Minibinder against the zinc-ribbon containing domain-containing protein from Gammaproteobacteria

The target is the zinc-ribbon containing domain-containing protein from Gammaproteobacteria; the sequence used may be a single domain of it.

Target sequence: MPVHGTVEAVMDTLEGAKEVAKVIRQSGYLLEKSDLKRVLADLTASVSEAKMELTLLQDVIEEKDAELIRMHEAIVYRGNLKRRGDGYYKTLDGRPFGQPYCSYCWEKDSHLFHLHNKILSRDTRVCPHCKNEYQAVRTPFLDAVNVA
Starting minibinder sequence: GDDDDDDDDIIKIIVSLAKTNPEAAVFILFIFFGDDKSKQTKILSSVIDSIDDKEELADFIEAFLEGLIMSLSGKSKSKKKLIKNRKKILKKV

Here is the predicted structure of the unmutated complex.
């Protein structure tokens, strides 16, 4: 449901506040209080519904903002990551170095998770996020190379 | 219980202010009951019943409707923008 439409409709209703007050002041006979109560109660209910819809939309916007931040970081890293074997690595002057990142998480969702040694296997590395396992020989820790 | 008695005291303050300082009454109403539609409606009904003078009633209704607009526009993340525009909106008084 379009939030703009609902909020705009409520705001259009409320822009007549001065006109309602003007009618009350200019009335030549006593305005029925029961009718006024009924109209204002309906208006109050409409505003309450609009507030709930805005709250839900704000939650969605916050989730989308967090997603955009993650994607922005991934774009920055995309230009500086290189796949070697089964892992992704940061590069220095085009050369991969350091601790490998999980290739599955990076290729699927552009998520960066370092691979760690599996507790019971020294030949196996595991991603803490997706739990995929990789051979250590295919995901070596790479020493920095002196480029000076 | 005790919380209901505190709300009743606040409601009495709002109703007593509605005739002489409707802006203050509306401000207090939305501070304490801004998210409570039921109490807003109950207070509105009580205020309308208590005011017989047309000018006083019109002043309160205008303040209330402006307060409704401000409560919707001032929600959450946009509060700083709303505060910036608030002085222009409140010049009606």
């Amino acid at each position: 449901m379009p939030v703009h439409g609902t909020v705009e409709a409520v705001m259009d209703t409320l822009e007549g506040a001065k006109e309602v007050a003007k009618v009350i002041r200019q009335s030549g006979y006593l305005l029925e209080k029961s009718d006024l109560k009924r109209v204002l109660a309906d208006l109050t209910a409409s505003v309450s519904e609009a507030k709930m819809e805005l709250t839900l939309l704000q939650d969605v916007i916050e989730e989308k903002d967090a997603e955009l931040i993650r994607m922005h970081e991934a774009i920055v890293y995309r230009g500086n990551l290189k796949r070697r074997g089964d892992g992704y690595y940061k590069t220095l002057d085009g050369r991969p170095f350091g601790q490998p990142y999980c290739s599955y998480c990076w290729e699927k969702d552009s998520h960066l998770f370092h691979l760690h040694n599996k507790i019971l296997s020294r030949d196996t590395r595991v991603c803490p996020h997706c739990k995929n396992e990789y051979q250590a020989v295919r995901t070596p820790f790479l020493d920095a190379v002196n480029v000076a | 219980g005790d919380d209901d008695d505190d709300d009743d005291d606040i409601i009495k303050i709002i109703v007593s202010l509605a005739k002489t300082n409707p802006e203050a009454a509306v401000f207090i109403l939305f501070i304490f009951f801004g998210d409570d539609k039921s109490k807003q409606t109950k207070i509105l009904s009580s205020v309308i019943d208590s005011i017989d003078d047309k000018e006083e009633l019109a002043d309160f209704i205008e303040a209330f409707l402006e307060g409704l607009i401000m409560s919707l526009s001032g929600k959450s993340k946009s509060k700083k923008k709303l505060i910036k525009n608030r002085k222009k909106i409140l010049k009606k008084v």

Every structure and every binding outcome on this page was computed from modelled complexes, not measured.

1. Step 1 combined two substitutions in the binder's third helix, Ser45Val and Asp49Pro. Ser45 had hydrogen-bonded to the target's Lys37 and lain against it, while Asp49 formed a salt bridge with the same lysine and a backbone hydrogen bond to the target's Lys33. Computed binding went down by a large margin, and the parent sequence stayed as it was. The model gave no reliable placement for the variant, so its new contacts are unknown. A likely reason is that proline fits poorly within a helix and carries no charge to pair with lysine.

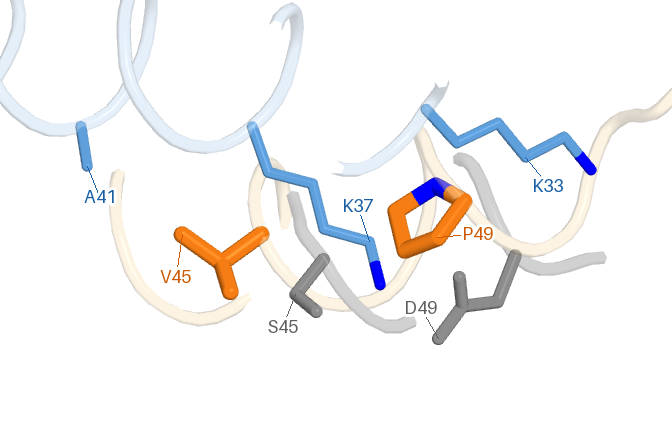
Close-up of Ser45Val and Asp49Pro laid onto the earlier design's pose, with the old side chains in gray, the new ones in orange and the target's Lys33, Lys37 and Ala41 in blue. Each close-up shows one of several predicted models, with close polar atoms joined by dashes; the discussion ignores those that don't recur across predictions.

2. Four substitutions in the binder's fourth helix made up step 2: Asp59Glu, Glu62Asp, Ile69Arg and Ser71Gly. In the parent sequence, Asp59 and Glu62 both formed salt bridges with the target's Arg25, and Glu62 also touched Ala21. Ile69 sat against the target's Leu14, and Ser71 hydrogen-bonded to its Lys51. The variant scored level with the parent sequence and was not carried forward. Asp62 kept its salt bridge, but Glu59 hardly met Arg25, Arg69 moved to the target's Met11, and Gly71 made no lasting contact. The binder's Ile61 also lost the target's Ile24. Keeping an acid at position 62 may have helped offset these losses.

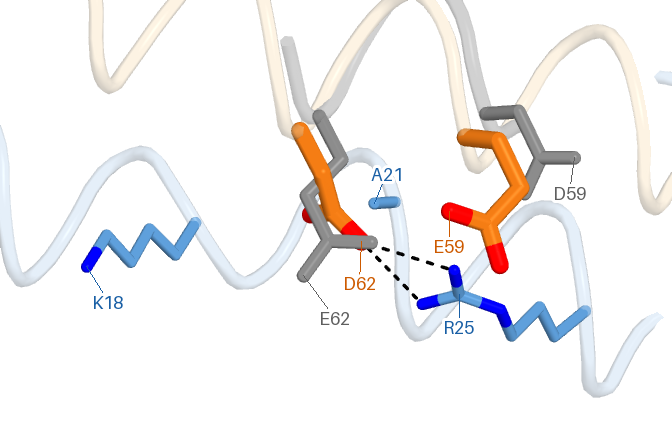
Close-up of Asp59Glu and Glu62Asp, with the target's Lys18, Ala21 and Arg25.

3. Step 3 brought together Ile48Gln in the third helix, Ile51Met in the following loop, and Leu57Phe and Leu72Ile in the fourth helix. Ile48 had lain against the target's Lys33, Leu36 and Lys37, with a backbone hydrogen bond to Lys33. Ile51 made another backbone hydrogen bond to Lys33, Leu57 met the target's Leu36, and Leu72 met its Ala50 and Leu54. The variant scored far below the parent sequence, which was kept. Without a dependable pose, nothing can be said of the new contacts. Polar glutamine is probably a poorer partner for Leu36 than isoleucine, though the four changes cannot be separated.

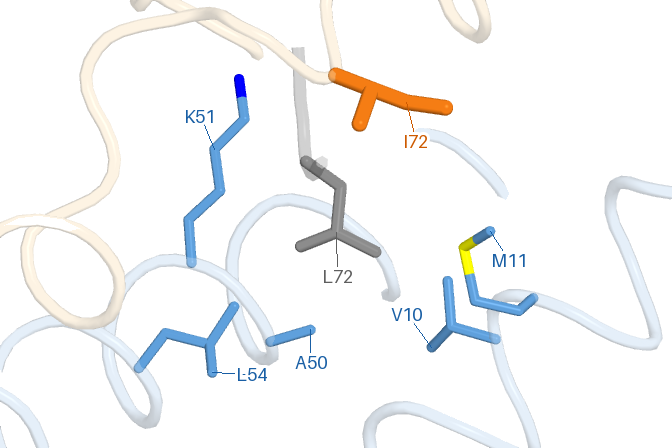
Close-up of Leu72Ile laid onto the earlier design's pose, with the target's Val10, Met11, Ala50, Lys51 and Leu54.

4. The substitutions in step 4 were Lys37Glu and Ile48Asp in the third helix, with Glu55Ala and Glu66Lys in the fourth. The binder's Lys37 had rested on the target's Ala45, and Ile48 held the contacts described in step 3. Glu55 formed a salt bridge with the target's Arg25, while Glu66 only grazed Ala17. Computed binding dropped sharply, so the parent sequence remained unchanged. Again the modelled placement was too uncertain to read contacts from. A charged aspartate in place of Ile48 may suit Leu36 badly, but no single change can be blamed.

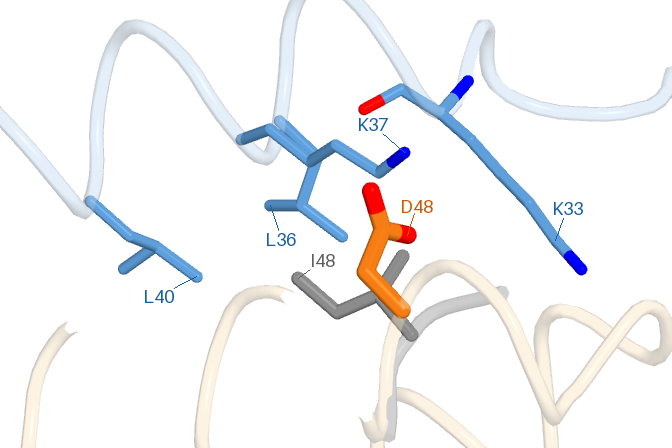
Close-up of Ile48Asp laid onto the earlier design's pose, with the target's Lys33, Leu36, Lys37 and Leu40.

5. Step 5 was a single substitution, Ser76Ile, in the fourth helix. Ser76 had made only a marginal contact with the target's Gln58. Computed binding went up by a large margin, and Ser76Ile became part of the parent sequence. Ile76 now lay against the target's Val7. Elsewhere, the binder's Asp35 and Glu66 gained salt bridges with the target's Lys51 and Lys18, and Leu72 reached Val10, while Ile61 lost Ile24. The likely reason is that a greasy side chain suits this nonpolar patch better than a small polar one.

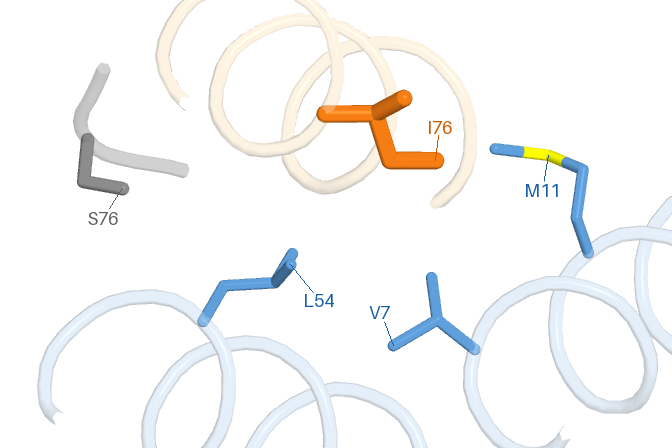
Close-up of Ser76Ile, the old binder laid onto the new pose, with the target's Val7, Met11 and Leu54.

6. Leu44Ile in the third helix and Lys79Leu in the fourth were paired in step 6. Leu44 had sat against the target's Leu40, and Lys79 against its Leu54. This variant scored above the parent sequence, and both substitutions were carried forward. Ile44 kept its contact with Leu40, while Leu79 met the target's Leu57 and Gln58. The binder's Phe64 also gained Leu40. Replacing a charged side chain with a nonpolar one beside leucines probably helped, although the pair was not tested separately.

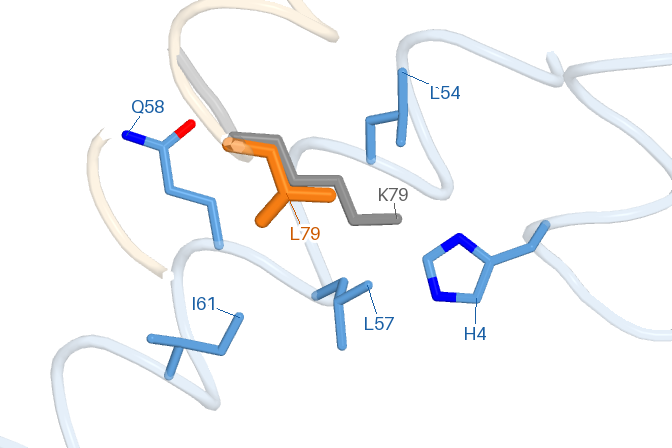
Close-up of Lys79Leu, with the target's His4, Leu54, Leu57, Gln58 and Ile61.

7. Step 7 joined Ala58Asn and Glu66Asp, both in the fourth helix. Ala58 had touched the target's Ala21, Ile24 and Arg25, and Glu66 had its salt bridge with Lys18. Computed binding was essentially unchanged, and neither substitution was kept. Asn58 retained only a faint contact with Ile24, whereas Asp66 paired with the target's Arg25 instead of Lys18. The binder's Lys54 gained a hydrogen bond to the backbone of the target's Tyr29, but Asp35 lost its salt bridge with Lys51. Because aspartate keeps the negative charge, it could still find a basic partner.

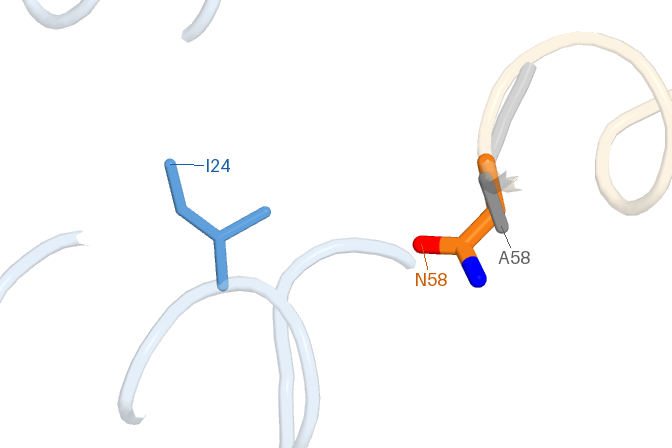
Close-up of Ala58Asn, the old binder laid onto the new pose, with the target's Ile24.

8. Step 8 combined Thr41Ile in the third helix with Ala58Asn, Glu62Asp and Leu79Phe in the fourth. Thr41 had rested on the target's Ala41, and Ala58 on Ala21, Ile24 and Arg25. Glu62 formed a salt bridge with Arg25, and Leu79 lay against Leu57 and Gln58. The variant scored above the parent sequence, and all four substitutions were carried forward. Ile41 added the target's Thr44, Asp62 kept its salt bridge, and Phe79 reached Val7, Leu54, Leu57 and Ile61. Asn58 made only slight contact, with Tyr29. The binder's Leu65 gained Ala21 and Ile24, while Asp35 lost its salt bridge with Lys51. The larger nonpolar side chains at 41 and 79 may explain the gain, but their shares are unknown.

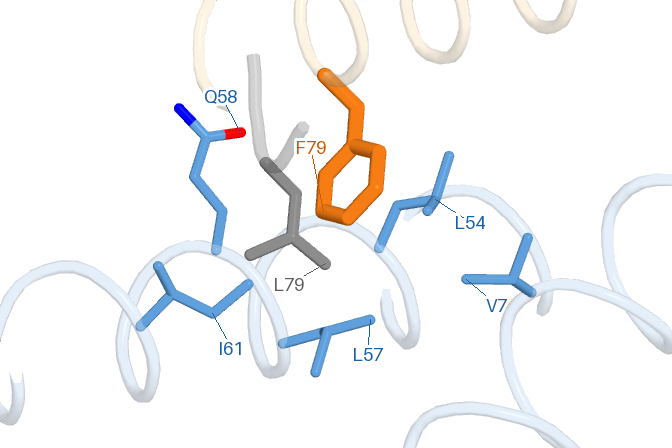
Close-up of Leu79Phe, with the target's Val7, Leu54, Leu57, Gln58 and Ile61.

9. In step 9, Lys37Gln, Ile44Leu and Ile48Glu changed the third helix, and Asp62Lys the fourth. The binder's Lys37 had touched the target's Ala45 and Ser48, Ile44 its Leu40, and Ile48 its Lys33, Leu36 and Lys37. Asp62 held the salt bridge with Arg25. Computed binding went down steeply, and the parent sequence stood. The model could not settle where the variant sits. Lys62 would put a positive charge where an acid had paired with Arg25, a plausible cause among several.

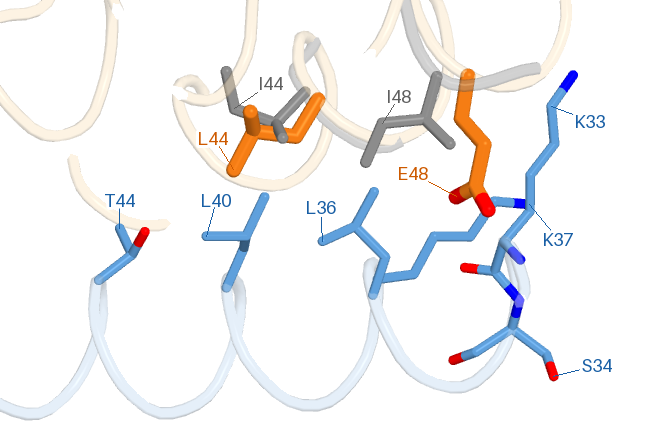
Close-up of Ile44Leu and Ile48Glu laid onto the earlier design's pose, with the target's Lys33, Ser34, Leu36, Lys37, Leu40 and Thr44.

10. Step 10 tested Lys37Ala alone. This binder lysine, early in the third helix, had lain against the target's Ala45 and Ser48. The score came out level with that of the parent sequence, and the lysine was retained. Ala37 made only light contact with the target's Thr44 and Ser48, and the binder's Leu57 lost Leu36. The small side chain was tolerated, which suggests that neither the length nor the charge of Lys37 matters much here.

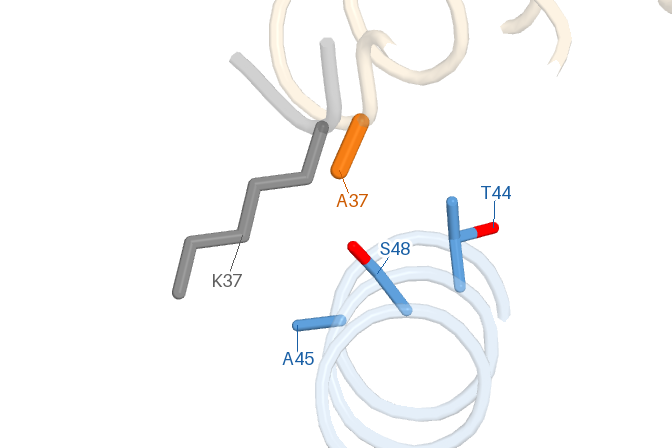
Close-up of the binder's Lys37Ala, with the target's Thr44, Ala45 and Ser48.

11. Lys87Arg, late in the fourth helix, was the only substitution in step 11. Lys87 had no lasting contact with the target. Computed binding held steady, and the parent sequence was not altered. Arg87 made no lasting contact either, though the binder's Lys54 lost its packing against the target's Tyr29. One positive charge replaced another away from the interface, so little change is unsurprising.

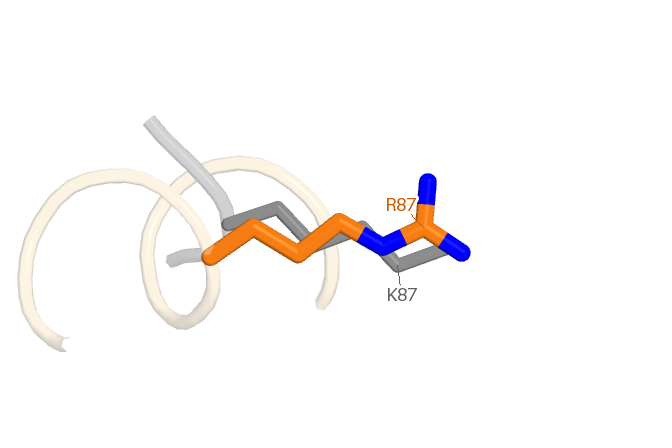
Close-up of Lys87Arg, with no target residue close enough to be drawn.

12. Step 12 paired Ile48Asp in the third helix with Lys75Val in the fourth. Ile48 still held the target's Lys33, Leu36 and Lys37. Lys75 lay along the target's Lys51, Leu54 and Thr55, with a hydrogen bond to Thr55. The variant scored far below the parent sequence and was dropped. No trustworthy pose emerged. Valine cannot replace the hydrogen bond made by the Lys75 side chain, which may have contributed, but Ile48Asp came with it.

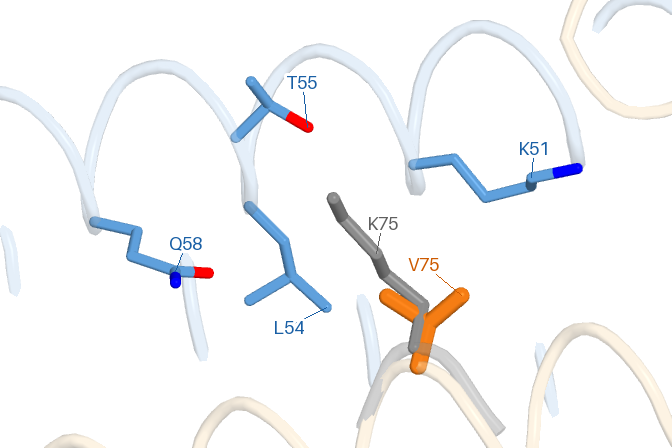
Close-up of Lys75Val laid onto the earlier design's pose, with the target's Lys51, Leu54, Thr55 and Gln58.

13. Ile48Val and Lys87Arg were made together in step 13. Ile48 had its usual contacts with the target's Lys33, Leu36 and Lys37, while Lys87 touched nothing steadily. Computed binding stayed about the same, and neither change was adopted. Val48 kept all of Ile48's contacts, including the backbone hydrogen bond to Lys33, and Arg87 remained clear of the target. The binder's Asp49 regained a backbone hydrogen bond to Lys33, whereas Leu57 lost Leu36. Valine is also nonpolar, which probably explains why it was accepted.

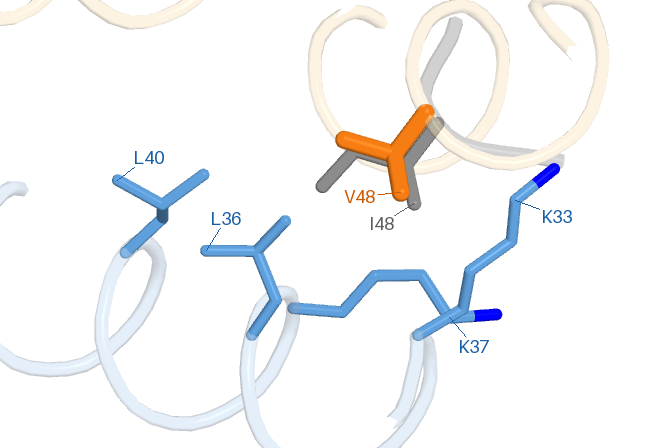
Close-up of Ile48Val from the pair with Lys87Arg, with the target's Lys33, Leu36, Lys37 and Leu40.

14. Step 14 made Ile48Val by itself, starting from the same contacts with the target's Lys33, Leu36 and Lys37. The result was again on a par with the parent sequence, which kept its isoleucine. Val48 preserved every one of those contacts. Asp49 gained the backbone hydrogen bond to Lys33, while the binder's Leu65 lost Leu40 and its Leu57 lost Leu36. The slightly smaller nonpolar side chain appears sufficient at this position.

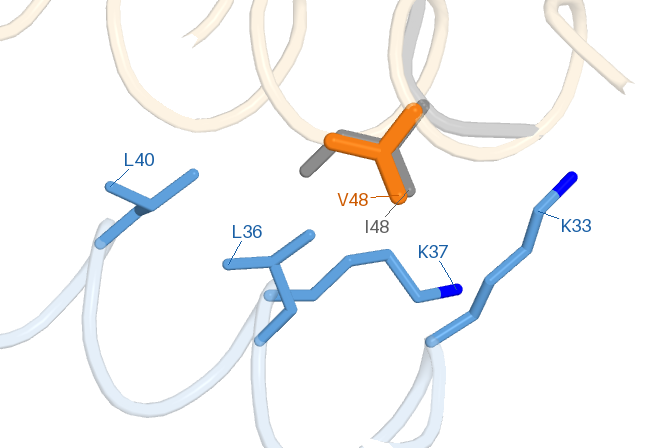
Close-up of Ile48Val made alone, with the target's Lys33, Leu36, Lys37 and Leu40.

15. Step 15 placed Ile48Glu in the third helix and Leu65Trp, Ile69Phe and Lys75Tyr in the fourth. Besides the contacts of Ile48 and Lys75 given above, Leu65 had met the target's Ala21, Ile24 and Leu40, and Ile69 its Ala17 and Lys18. Computed binding fell heavily, leaving the parent sequence in place. The modelled interface was too unsure to show what the new side chains did. Tryptophan is much larger than leucine and may crowd its site, but the contacts cannot confirm this.

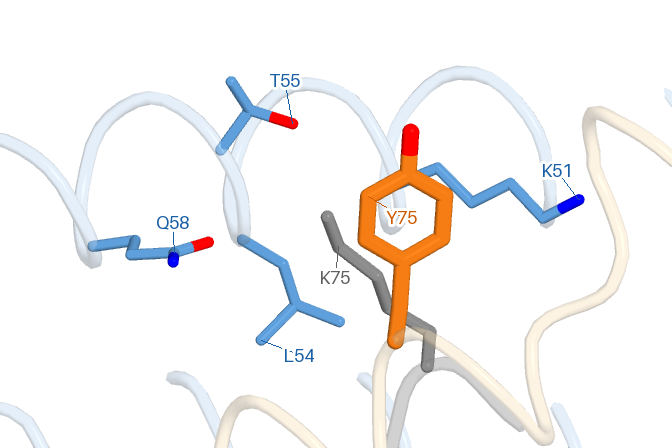
Close-up of Lys75Tyr, with the target's Lys51, Leu54, Thr55 and Gln58.

16. The substitutions in step 16 were Ile48Ser in the third helix and Leu68Phe, Leu72Phe and Arg86Ala in the fourth. Leu68 had lain against the target's Leu43, Thr44 and Val47, and Leu72 against Thr13, Leu14, Val47 and Ala50. Arg86 contacted Ile61 and formed a salt bridge with Asp65, while Ile48 was as before. The variant scored far below the parent sequence, so none of the four was kept. Its placement could not be trusted. Alanine cannot form the salt bridge with Asp65, which is one possible cause.

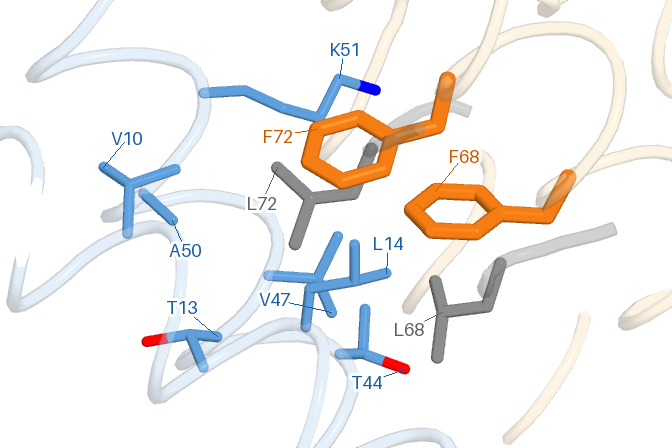
Close-up of Leu68Phe and Leu72Phe laid onto the earlier design's pose, with the target's Val10, Thr13, Leu14, Thr44, Val47, Ala50 and Lys51.

17. Step 17 combined Leu72Phe with Lys92Leu, near the end of the fourth helix. Leu72 had the contacts listed in step 16, and Lys92 had none that lasted. Computed binding barely moved, and the parent sequence was kept. Phe72 held all the old contacts and added the target's Val10 and Lys51, while Leu92 stayed free of the target. The binder's Ser71 gained a hydrogen bond to Lys51, and Leu68 lost Thr44. Phenylalanine is nonpolar like leucine, so it seems tolerated here; the drop in step 16 probably had another source.

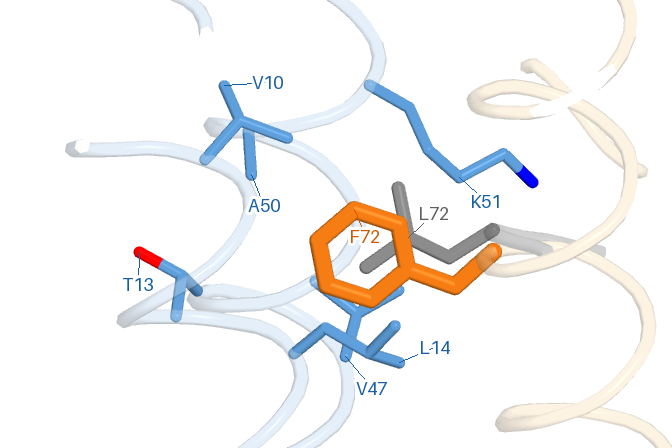
Close-up of Leu72Phe, with the target's Val10, Thr13, Leu14, Val47, Ala50 and Lys51.

The best design was therefore the one reached in step 8, with Thr41Ile, Leu44Ile, Ala58Asn, Glu62Asp, Ser76Ile and Lys79Phe relative to the start. Its computed binding was far above that of the starting sequence.

Final minibinder sequence: GDDDDDDDDIIKIIVSLAKTNPEAAVFILFIFFGDDKSKQIKIISSVIDSIDDKEELNDFIDAFLEGLIMSLSGKIKSFKKLIKNRKKILKKV

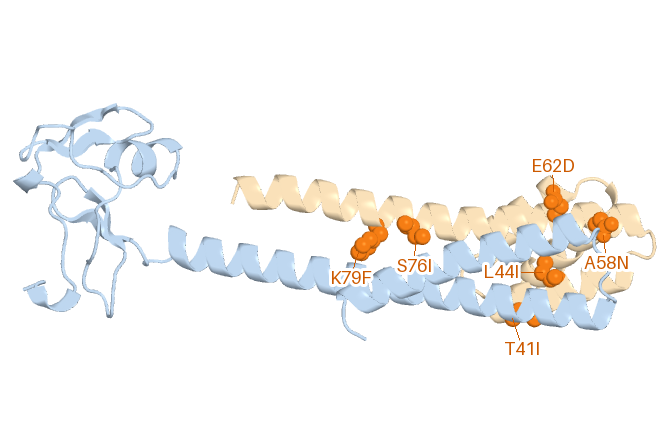
The whole final complex, with the target in pale blue, the binder in pale orange and the side chains that differ from the start as orange spheres.

What this target wants from a binder

The predictions favor a nonpolar face along the binder's third and fourth helices. The clearest evidence is at position 76, where isoleucine alone brought a large predicted gain over serine. Position 79 also seems to suit a nonpolar side chain, leucine or phenylalanine, and position 41 isoleucine, though those changes came in groups. At position 72, both leucine and phenylalanine look acceptable.

Position 48 should stay nonpolar: isoleucine and valine performed alike, while every variant with a polar or charged residue there scored far lower, always alongside other changes. Acids at 49, 52, 62 and 66 face the target's lysines and Arg25. At 62, aspartate and glutamate both kept the salt bridge, and lysine is best avoided. Lys75 and Arg86 also make polar contacts worth keeping, although their replacements were never tested alone.

Proline at 49 is a poor bet, as are several simultaneous changes to the contacting helices. Position 37 of the binder is more forgiving, since alanine served as well as lysine, and position 87 appears free to vary between lysine and arginine.